The target is UPF0102 protein HYY90_01705, from unclassified Candidatus Omnitrophota.

Target sequence: MATEPQRRLNGRTSSRQQLGARSEELAARVLTSRGYRIAARNVRYPVGELDLVAWDGDTLCFVEVRATSSSQWGGGLASITPDKRRRLIRAARWYLARGAEPPREVRFDVVAIQWDVPASPTSELVQGAFTAD

Starting nanobody sequence: QVQLVESGGALVQPGGSLRLSCAASGFTGPIRVVRWYRQAPGKEREWVAGIIINTDYTSYEDSVEGRFTISRDDARNTVYLQMNSLKPEDTAVYYCAAFASDNSKRSKLYWGQGTQVTVSS

Structure prediction before any mutation:
């Protein structure tokens, strides 16, 4: 059985890693253009990961970045599987158990990005995409 | 009526110990994260410790780690802060705060009224 192409050893990233990094950078720009302040990026815990953590006023938002190069996922990009939701909520609780600046509220947002036109990607911010309960 | 009530604050000598309690009542959703804060005279409120309910995860600000221990009693719906080896620098009003969901796609932070801890010789 053929395996996937070997990663380059010269410090270059895979095309998937590059798309992920471009998507997170675009998502960060979308958020800041809407007045958010980025607090953290790529936070990793044993229980899960957080793509972006950002303030929308006094609300601390955990922002999941979803991206595709195909329009077949456009209608469902903001939808988060129950398993992924659980991991995001667990990671958010770890983030919330520490830190100096207390938020008034916490919210889970999604930035969905479609790269089907590479020079002109489209994005959508869905505020409050799901709840922690 | 949602309520967090701190108790246990007192005047103690340096090197002494206190246990603070944070009793929760009236919440319609589950409490998942509880934090302790303190505010010394003339200073901003600072985070002290946190706990994730129904897990073993606890966390502490560097200056209190090893001296303070946060814990819970699920039967009493109460979170504790055990404070040992107290120093004059620990003098402050101590607040508990809890994150709880309310079904509006948001988790809110609720605060108690505070309890005074004074450490002086």
């Amino acid at each position: 059985m053929a395996t996937e192409p070997q990663r380059r050893l010269n410090g270059r990233t895979s095309s998937r890693q590059q798309l992920g990094a471009r998507s997170e950078e675009l998502a960060a720009r979308v958020l800041t253009s809407r007045g958010y302040r980025i607090a953290a990026r790529n936070v990793r815990y044993p229980v899960g990961e957080l793509d972006l953590v950002a303030w929308d006023g006094d609300t601390l938002c955990f922002v999941e970045v979803r991206a595709t190069s195909s329009s077949q996922w456009g209608g469902g990009l903001a939808s988060i599987t129950p398993d992924k939701r659980r991991r995001l909520i667990r990671a958010a609780r770890w983030y919330l158990a520490r830190g100096a600046e207390p938020p008034r509220e916490v919210r889970f947002d999604v930035v969905a990005i479609q790269w089907d036109v590479p020079a002109s990607p489209t994005s959508e911010l869905v505020q409050g995409a799901f709840t922690a309960d | 009526q949602v309520q967090l009530v701190e108790s246990g604050g007192a005047l103690v000598q340096p090197g002494g110990s206190l246990r603070l309690s944070c009793a929760a009542s009236g919440f319609t959703g589950p409490i998942r994260v509880v934090r302790w804060y303190r505010q010394a005279p003339g200073k901003e409120r600072e985070w002290v410790a946190g706990i994730i309910i129904n897990t073993d995860y606890t966390s502490y600000e560097d200056s209190v780690e090893g001296r303070f221990t946060i814990s819970r009693d699920d039967a009493r719906n109460t979170v504790y802060l055990q404070m040992n080896s107290l120093k004059p620098e620990d003098t402050a009003v101590y607040y508990c705060a809890a994150f709880a969901s309310d079904n509006s796609k948001r988790s809110k932070l609720y605060w108690g009224q505070g309890t005074q801890v004074t450490v002086s010789s």

All structures and outcomes here are computed, with each verdict resting on how a predicted interface scores rather than on an experiment.

Round 1 makes the mutation F99S in the binder's CDR3 loop, where Phe99 rests against the target's Leu96, Pro103 and Val106. The variant scores far below the starting design, which remains the baseline. It has no reliable predicted pose, probably because a small, polar serine cannot cover that hydrophobic patch.

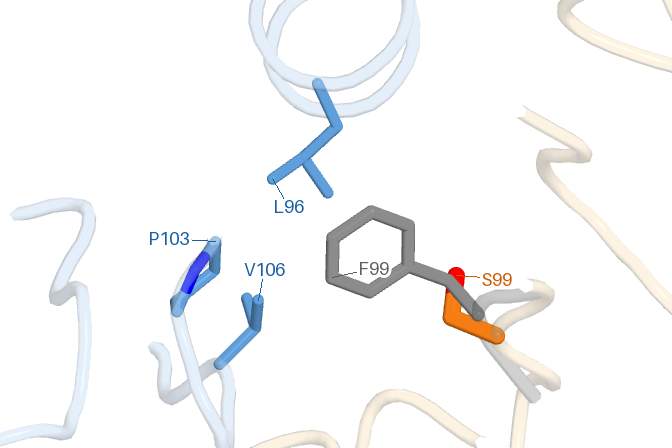
F99S overlaid on the earlier pose near target Leu96, Pro103 and Val106, with the old side chain gray, the new one orange and target residues blue. The close-ups each come from a single predicted structure, whose polar contacts are dashed; a bond that most other predictions lack is treated as absent in the text.

Round 2 tries K108A, shortening a CDR3 lysine that lies against target Glu105. This comes out behind in the prediction. The binder's placement becomes uncertain, and the loss of either the lysine's reach or its charge could be responsible.

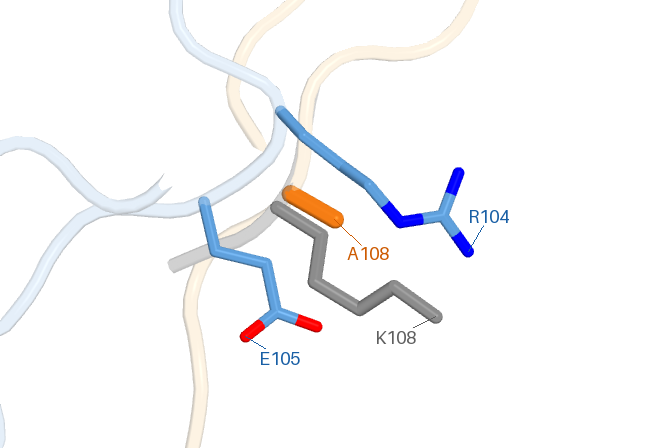
K108A beside target Arg104 and Glu105.

In round 3, S107Y/L109H alters two CDR3 residues that form backbone hydrogen bonds with target Val106 and Arg104, respectively. Leu109 also touches target Pro102 and Pro103. The pair is predicted to impair binding severely. No dependable pose emerges, though a bulky tyrosine or a more polar histidine could plausibly upset the backbone pairing.

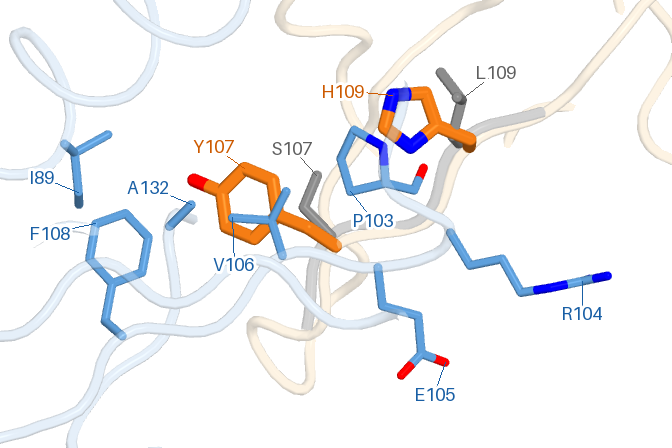
S107Y/L109H overlaid on the earlier pose near target Pro103, Arg104 and Val106.

Round 4 tests S59W/K108Y. Ser59, in CDR2, hydrogen-bonds to the backbone of target Ala97 and touches Arg98, while the binder's Lys108 meets target Glu105. The result is computed to be strongly unfavorable. The rings may be hard to accommodate, but without a trustworthy pose neither can be singled out.

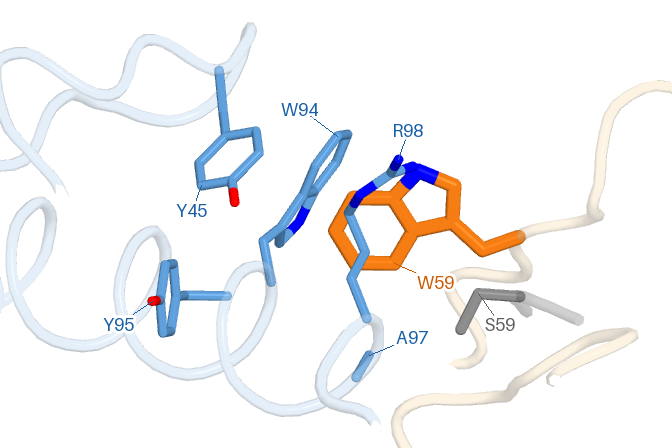
S59W near target Trp94, Ala97 and Arg98.

Round 5 makes S107L, at the CDR3 serine whose backbone pairs with target Val106. It comes out far ahead in the prediction and becomes the baseline. Leucine keeps the hydrogen bond and adds packing against Val106, so burying more nonpolar surface is the likely benefit. Elsewhere, the binder's Arg35 settles against target Gly99.

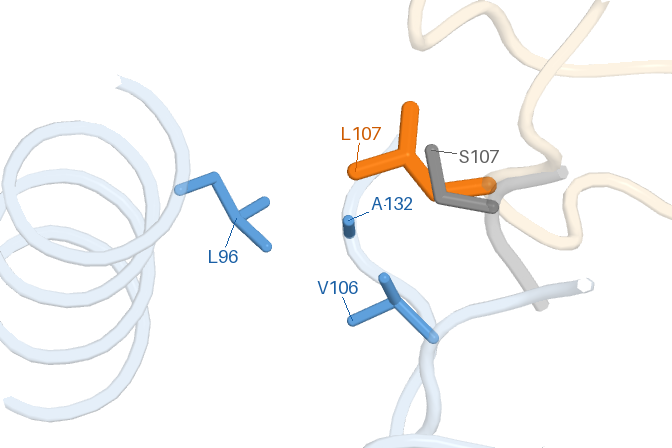
S107L with target Leu96, Val106 and Ala132.

Round 6 introduces R32A/G50I. In CDR1, Arg32 lies against the similarly charged target Arg93 and forms a salt bridge with Asp133. In CDR2, Gly50 just grazes target Ala97. The variant scores far below the baseline. Ile50 now presses on Ala97, but the salt bridge is gone, and binder Val33, Arg35 and Trp47 lose packing on target Leu96, Gly99 and Arg98, respectively. Either mutation could contribute.

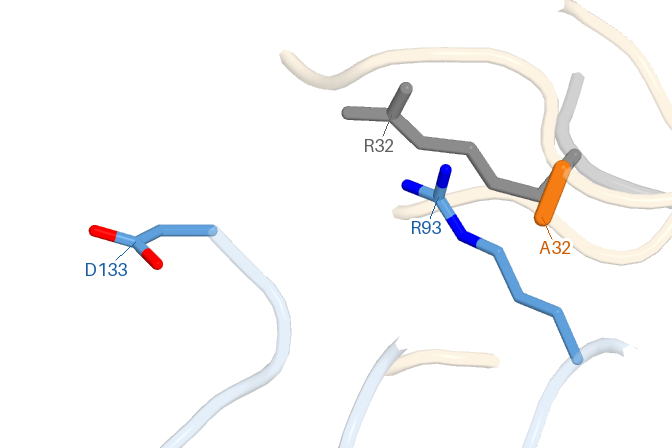
R32A near target Arg93 and Asp133.

Round 7 tries G50A alone, adding just a methyl group next to target Ala97. This is predicted to diminish binding sharply. Alanine makes contact with Ala97, yet the binder's Trp47 loses its packing on target Arg98 and Gly99, as does Arg35 on Gly99. Glycine seems to leave the room that lets these neighbors sit close.

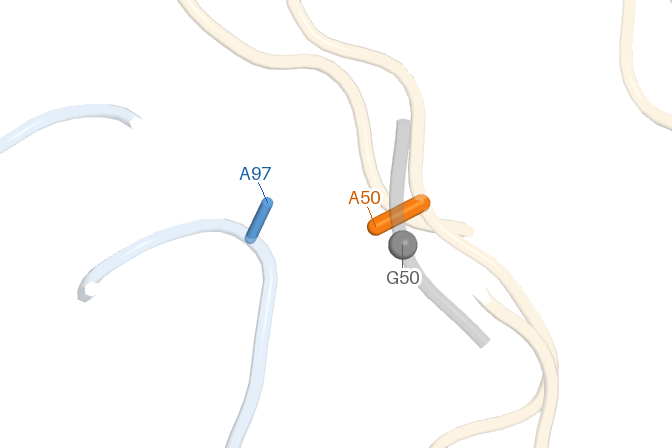
G50A beside target Ala97.

In round 8, K105F/K108G replaces CDR3 lysines that touch target Thr131 and Glu105, respectively. The pair is computed to be unfavorable. Both replacements only skim the target, and binder Arg32 and Ser101 lose their polar links to target Asp133. Thinner contact around these acidic residues may explain the drop.

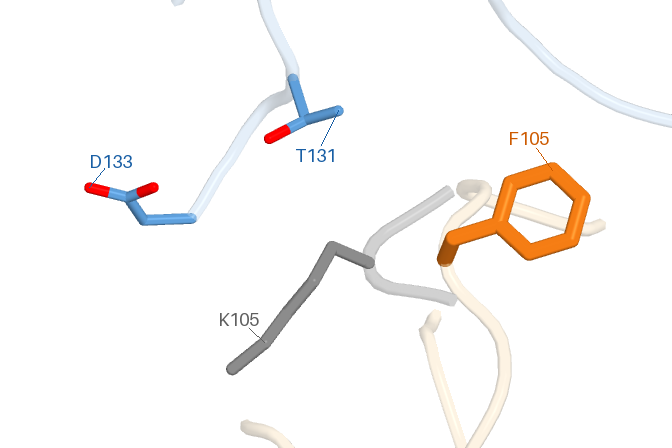
K105F near target Thr131 and Asp133.

Round 9 brings G50F/K105H, changing the glycine beside target Ala97 and the lysine on target Thr131. It lands far behind in the prediction. There is no reliable pose to inspect, but crowding at binder position 50 would fit the alanine result.

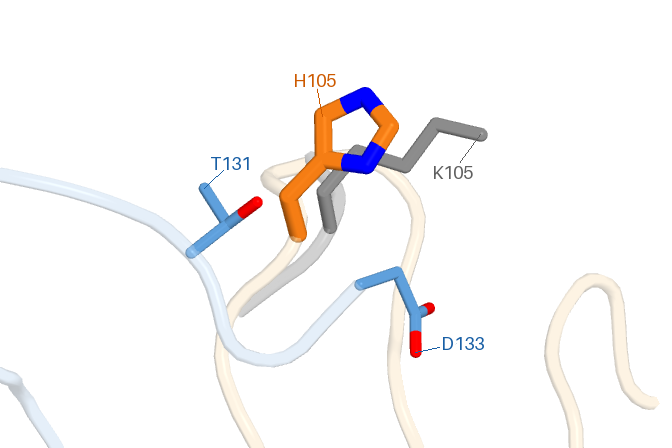
K105H near target Thr131 and Asp133.

Round 10 tests V33K/L109V. Val33, in CDR1, nestles against Arg93, Leu96 and Ala97 on a target helix, while the binder's Leu109 covers target Pro102 and Pro103. Binding is predicted to suffer greatly. The complex is too uncertain to interpret, although a positive charge near Arg93 and a shorter reach toward the prolines are both plausible costs.

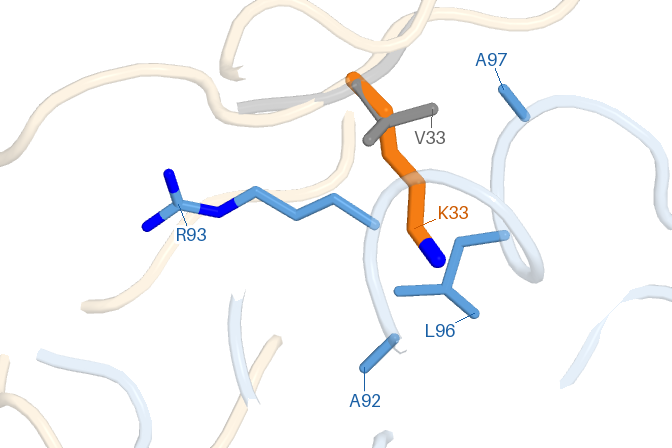
V33K overlaid on the earlier pose near target Arg93, Leu96 and Ala97.

Round 11 makes G50Y/S59W, at the CDR2 glycine that brushes target Ala97 and the serine that bonds to that alanine's backbone. The variant scores far below the baseline. It cannot be placed with confidence, perhaps because two large rings leave no room for the end of the target helix.

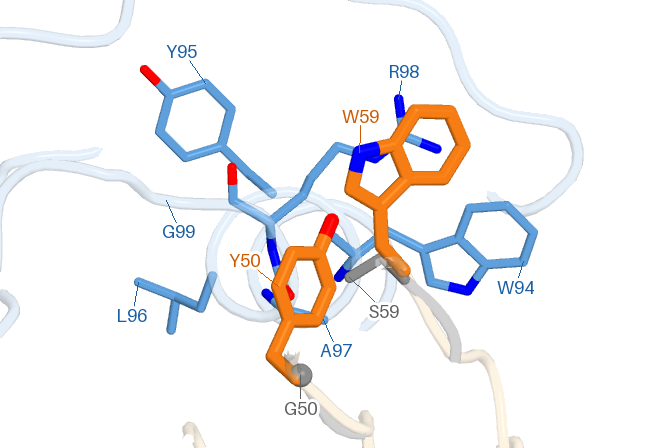
G50Y/S59W overlaid on the earlier pose near target Ala97, Arg98 and Gly99.

Round 12 tries R32Q/I52V. The binder's Arg32 contacts target Arg93 and Asp133, and Ile52, in CDR2, touches target Arg93, Trp94 and Ala97. The pair is predicted to improve binding, and both mutations join the baseline. Gln32 still lies on Arg93 but gives up the salt bridge, Val52 keeps Arg93 and Trp94, and binder Lys105 gains contact with Asp133. Relief of repulsion between the arginines is a reasonable explanation, though neither mutation is tested alone.

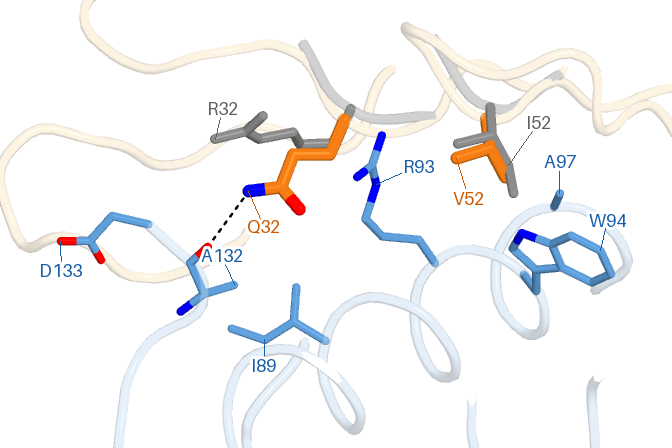
R32Q/I52V with target Arg93, Trp94, Ala97 and Asp133.

In round 13, R106G/L107T changes a CDR3 arginine salt-bridged to target Glu105 and the leucine on target Val106. The prediction is essentially level, so the baseline stays. Thr107 preserves both the backbone bond and the packing, while the salt bridge disappears along with binder Lys105's contacts. That bridge may matter little, unless the two mutations offset each other.

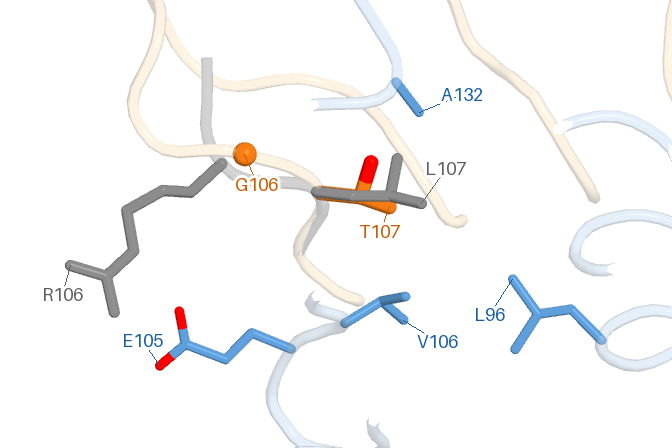
R106G/L107T near target Glu105 and Val106.

Round 14 introduces Y57G/L107F. Tyr57, in CDR2, spreads across target Trp94, Ala97 and Arg98, and the binder's Leu107 pairs with target Val106. This is computed to be highly unfavorable. Phe107 reaches further, to target Leu96 and Ala132, but Gly57 hardly meets Trp94. Losing the tyrosine's broad surface probably outweighs any added packing.

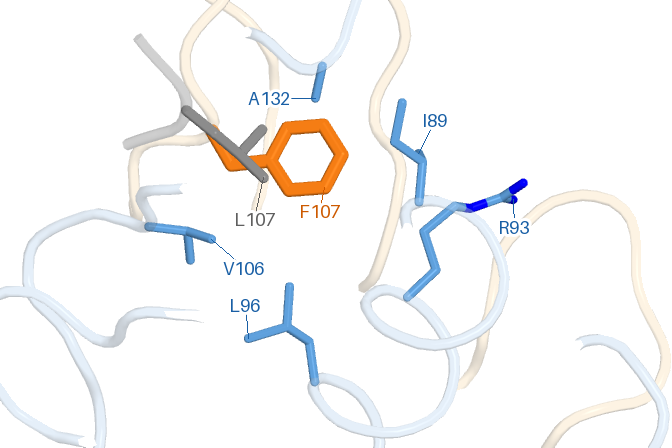
L107F with target Leu96, Val106 and Ala132.

Round 15 tests S101L/K108L in CDR3, where Ser101 now makes only glancing contact with target Asp133 and Lys108 rests on target Glu105. The variant scores above the baseline and replaces it. Leu101 packs against target Ala132 and Asp133, Leu108 holds on to Glu105, and binder Arg106 gains packing there too. The benefit may come from a closer fit, though the credit cannot be divided.

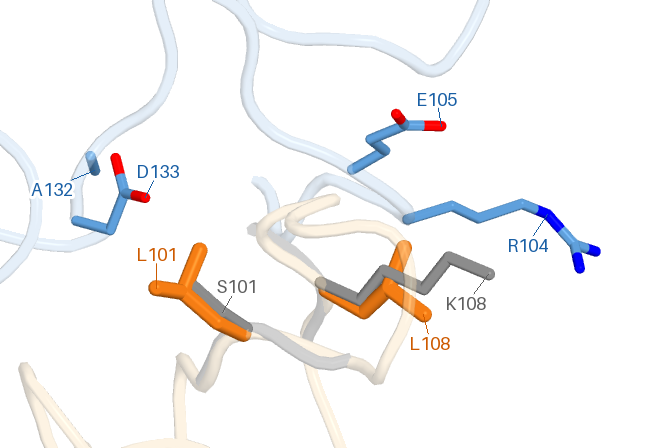
S101L/K108L with target Glu105, Ala132 and Asp133.

Round 16 makes G50D/Y57H. The binder's Gly50 still borders target Ala97, and its Tyr57 covers target Trp94, Ala97 and Arg98, hydrogen-bonding to the arginine. The pair comes out far behind in the prediction. No convincing pose results, possibly because aspartate puts a charge in a tight space while histidine offers a smaller ring.

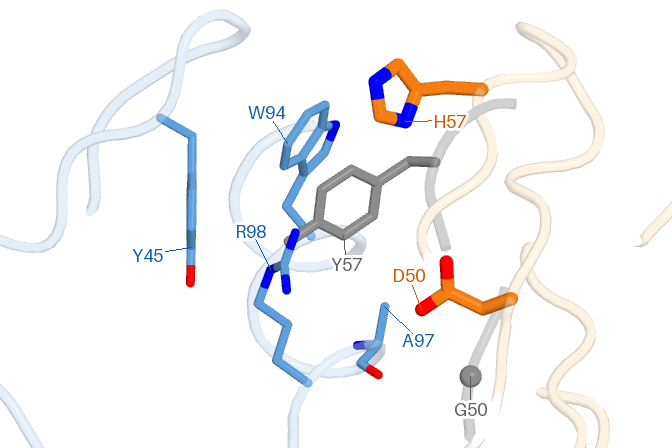
G50D/Y57H near target Trp94, Ala97 and Arg98.

Round 17 tries L108D, at the CDR3 leucine lying against target Glu105. It is predicted to diminish binding and is not kept. Aspartate places a negative charge close to the glutamate, making repulsion the likely cause.

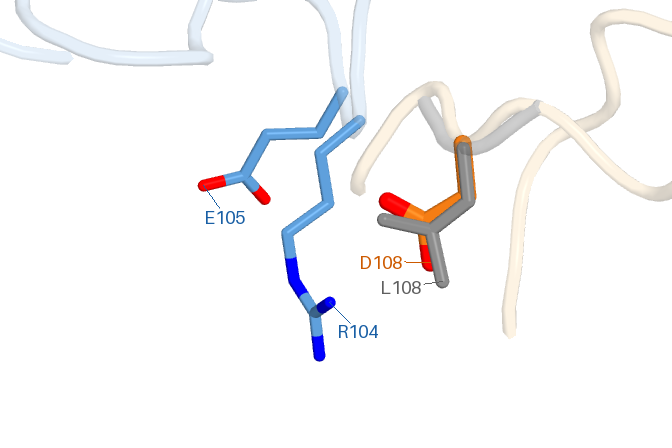
L108D beside target Arg104 and Glu105.

The best design overall carries R32Q/I52V/S101L/S107L/K108L. It scores far above the start and has a confidently predicted interface.

Final sequence: QVQLVESGGALVQPGGSLRLSCAASGFTGPIQVVRWYRQAPGKEREWVAGIVINTDYTSYEDSVEGRFTISRDDARNTVYLQMNSLKPEDTAVYYCAAFALDNSKRLLLYWGQGTQVTVSS

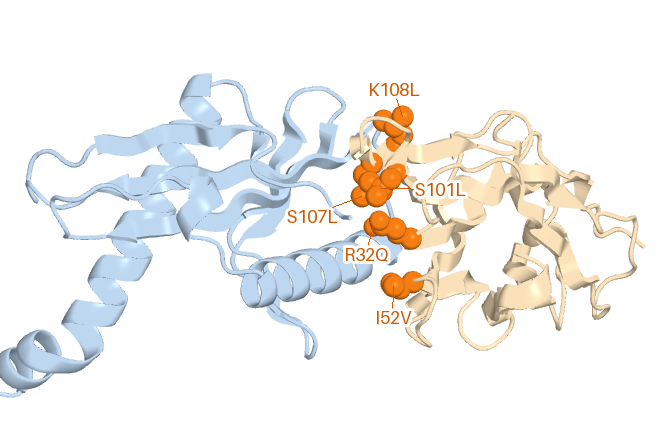
The whole final complex, with the target pale blue, the binder pale orange and side chains that differ from the start shown as orange spheres.

Against this target, the predictions favor a CDR3 that combines backbone pairing with hydrophobic cover. Binder positions 107 and 109 hydrogen-bond to target Val106 and Arg104, and leucine suits both, with S107L the clearest single gain. The binder's Phe99 covers target Leu96, Pro103 and Val106. At binder position 108, facing target Glu105, a longer side chain such as leucine or lysine appears preferable to a tiny or acidic one.

Along the target helix, the favored binder has Val33 and Val52 for compact packing, Tyr57 for broad aromatic contact, Ser59 for a hydrogen bond to the target backbone and Gly50 for clearance. It also places neutral Gln32 by target Arg93, and Leu101 and Lys105 by target Asp133. Apart from Gly50, these preferences rest on paired mutations and are less certain. The predictions argue most directly against adding a side chain at binder position 50, trading Phe99 for a small polar residue, or putting a negative charge at position 108.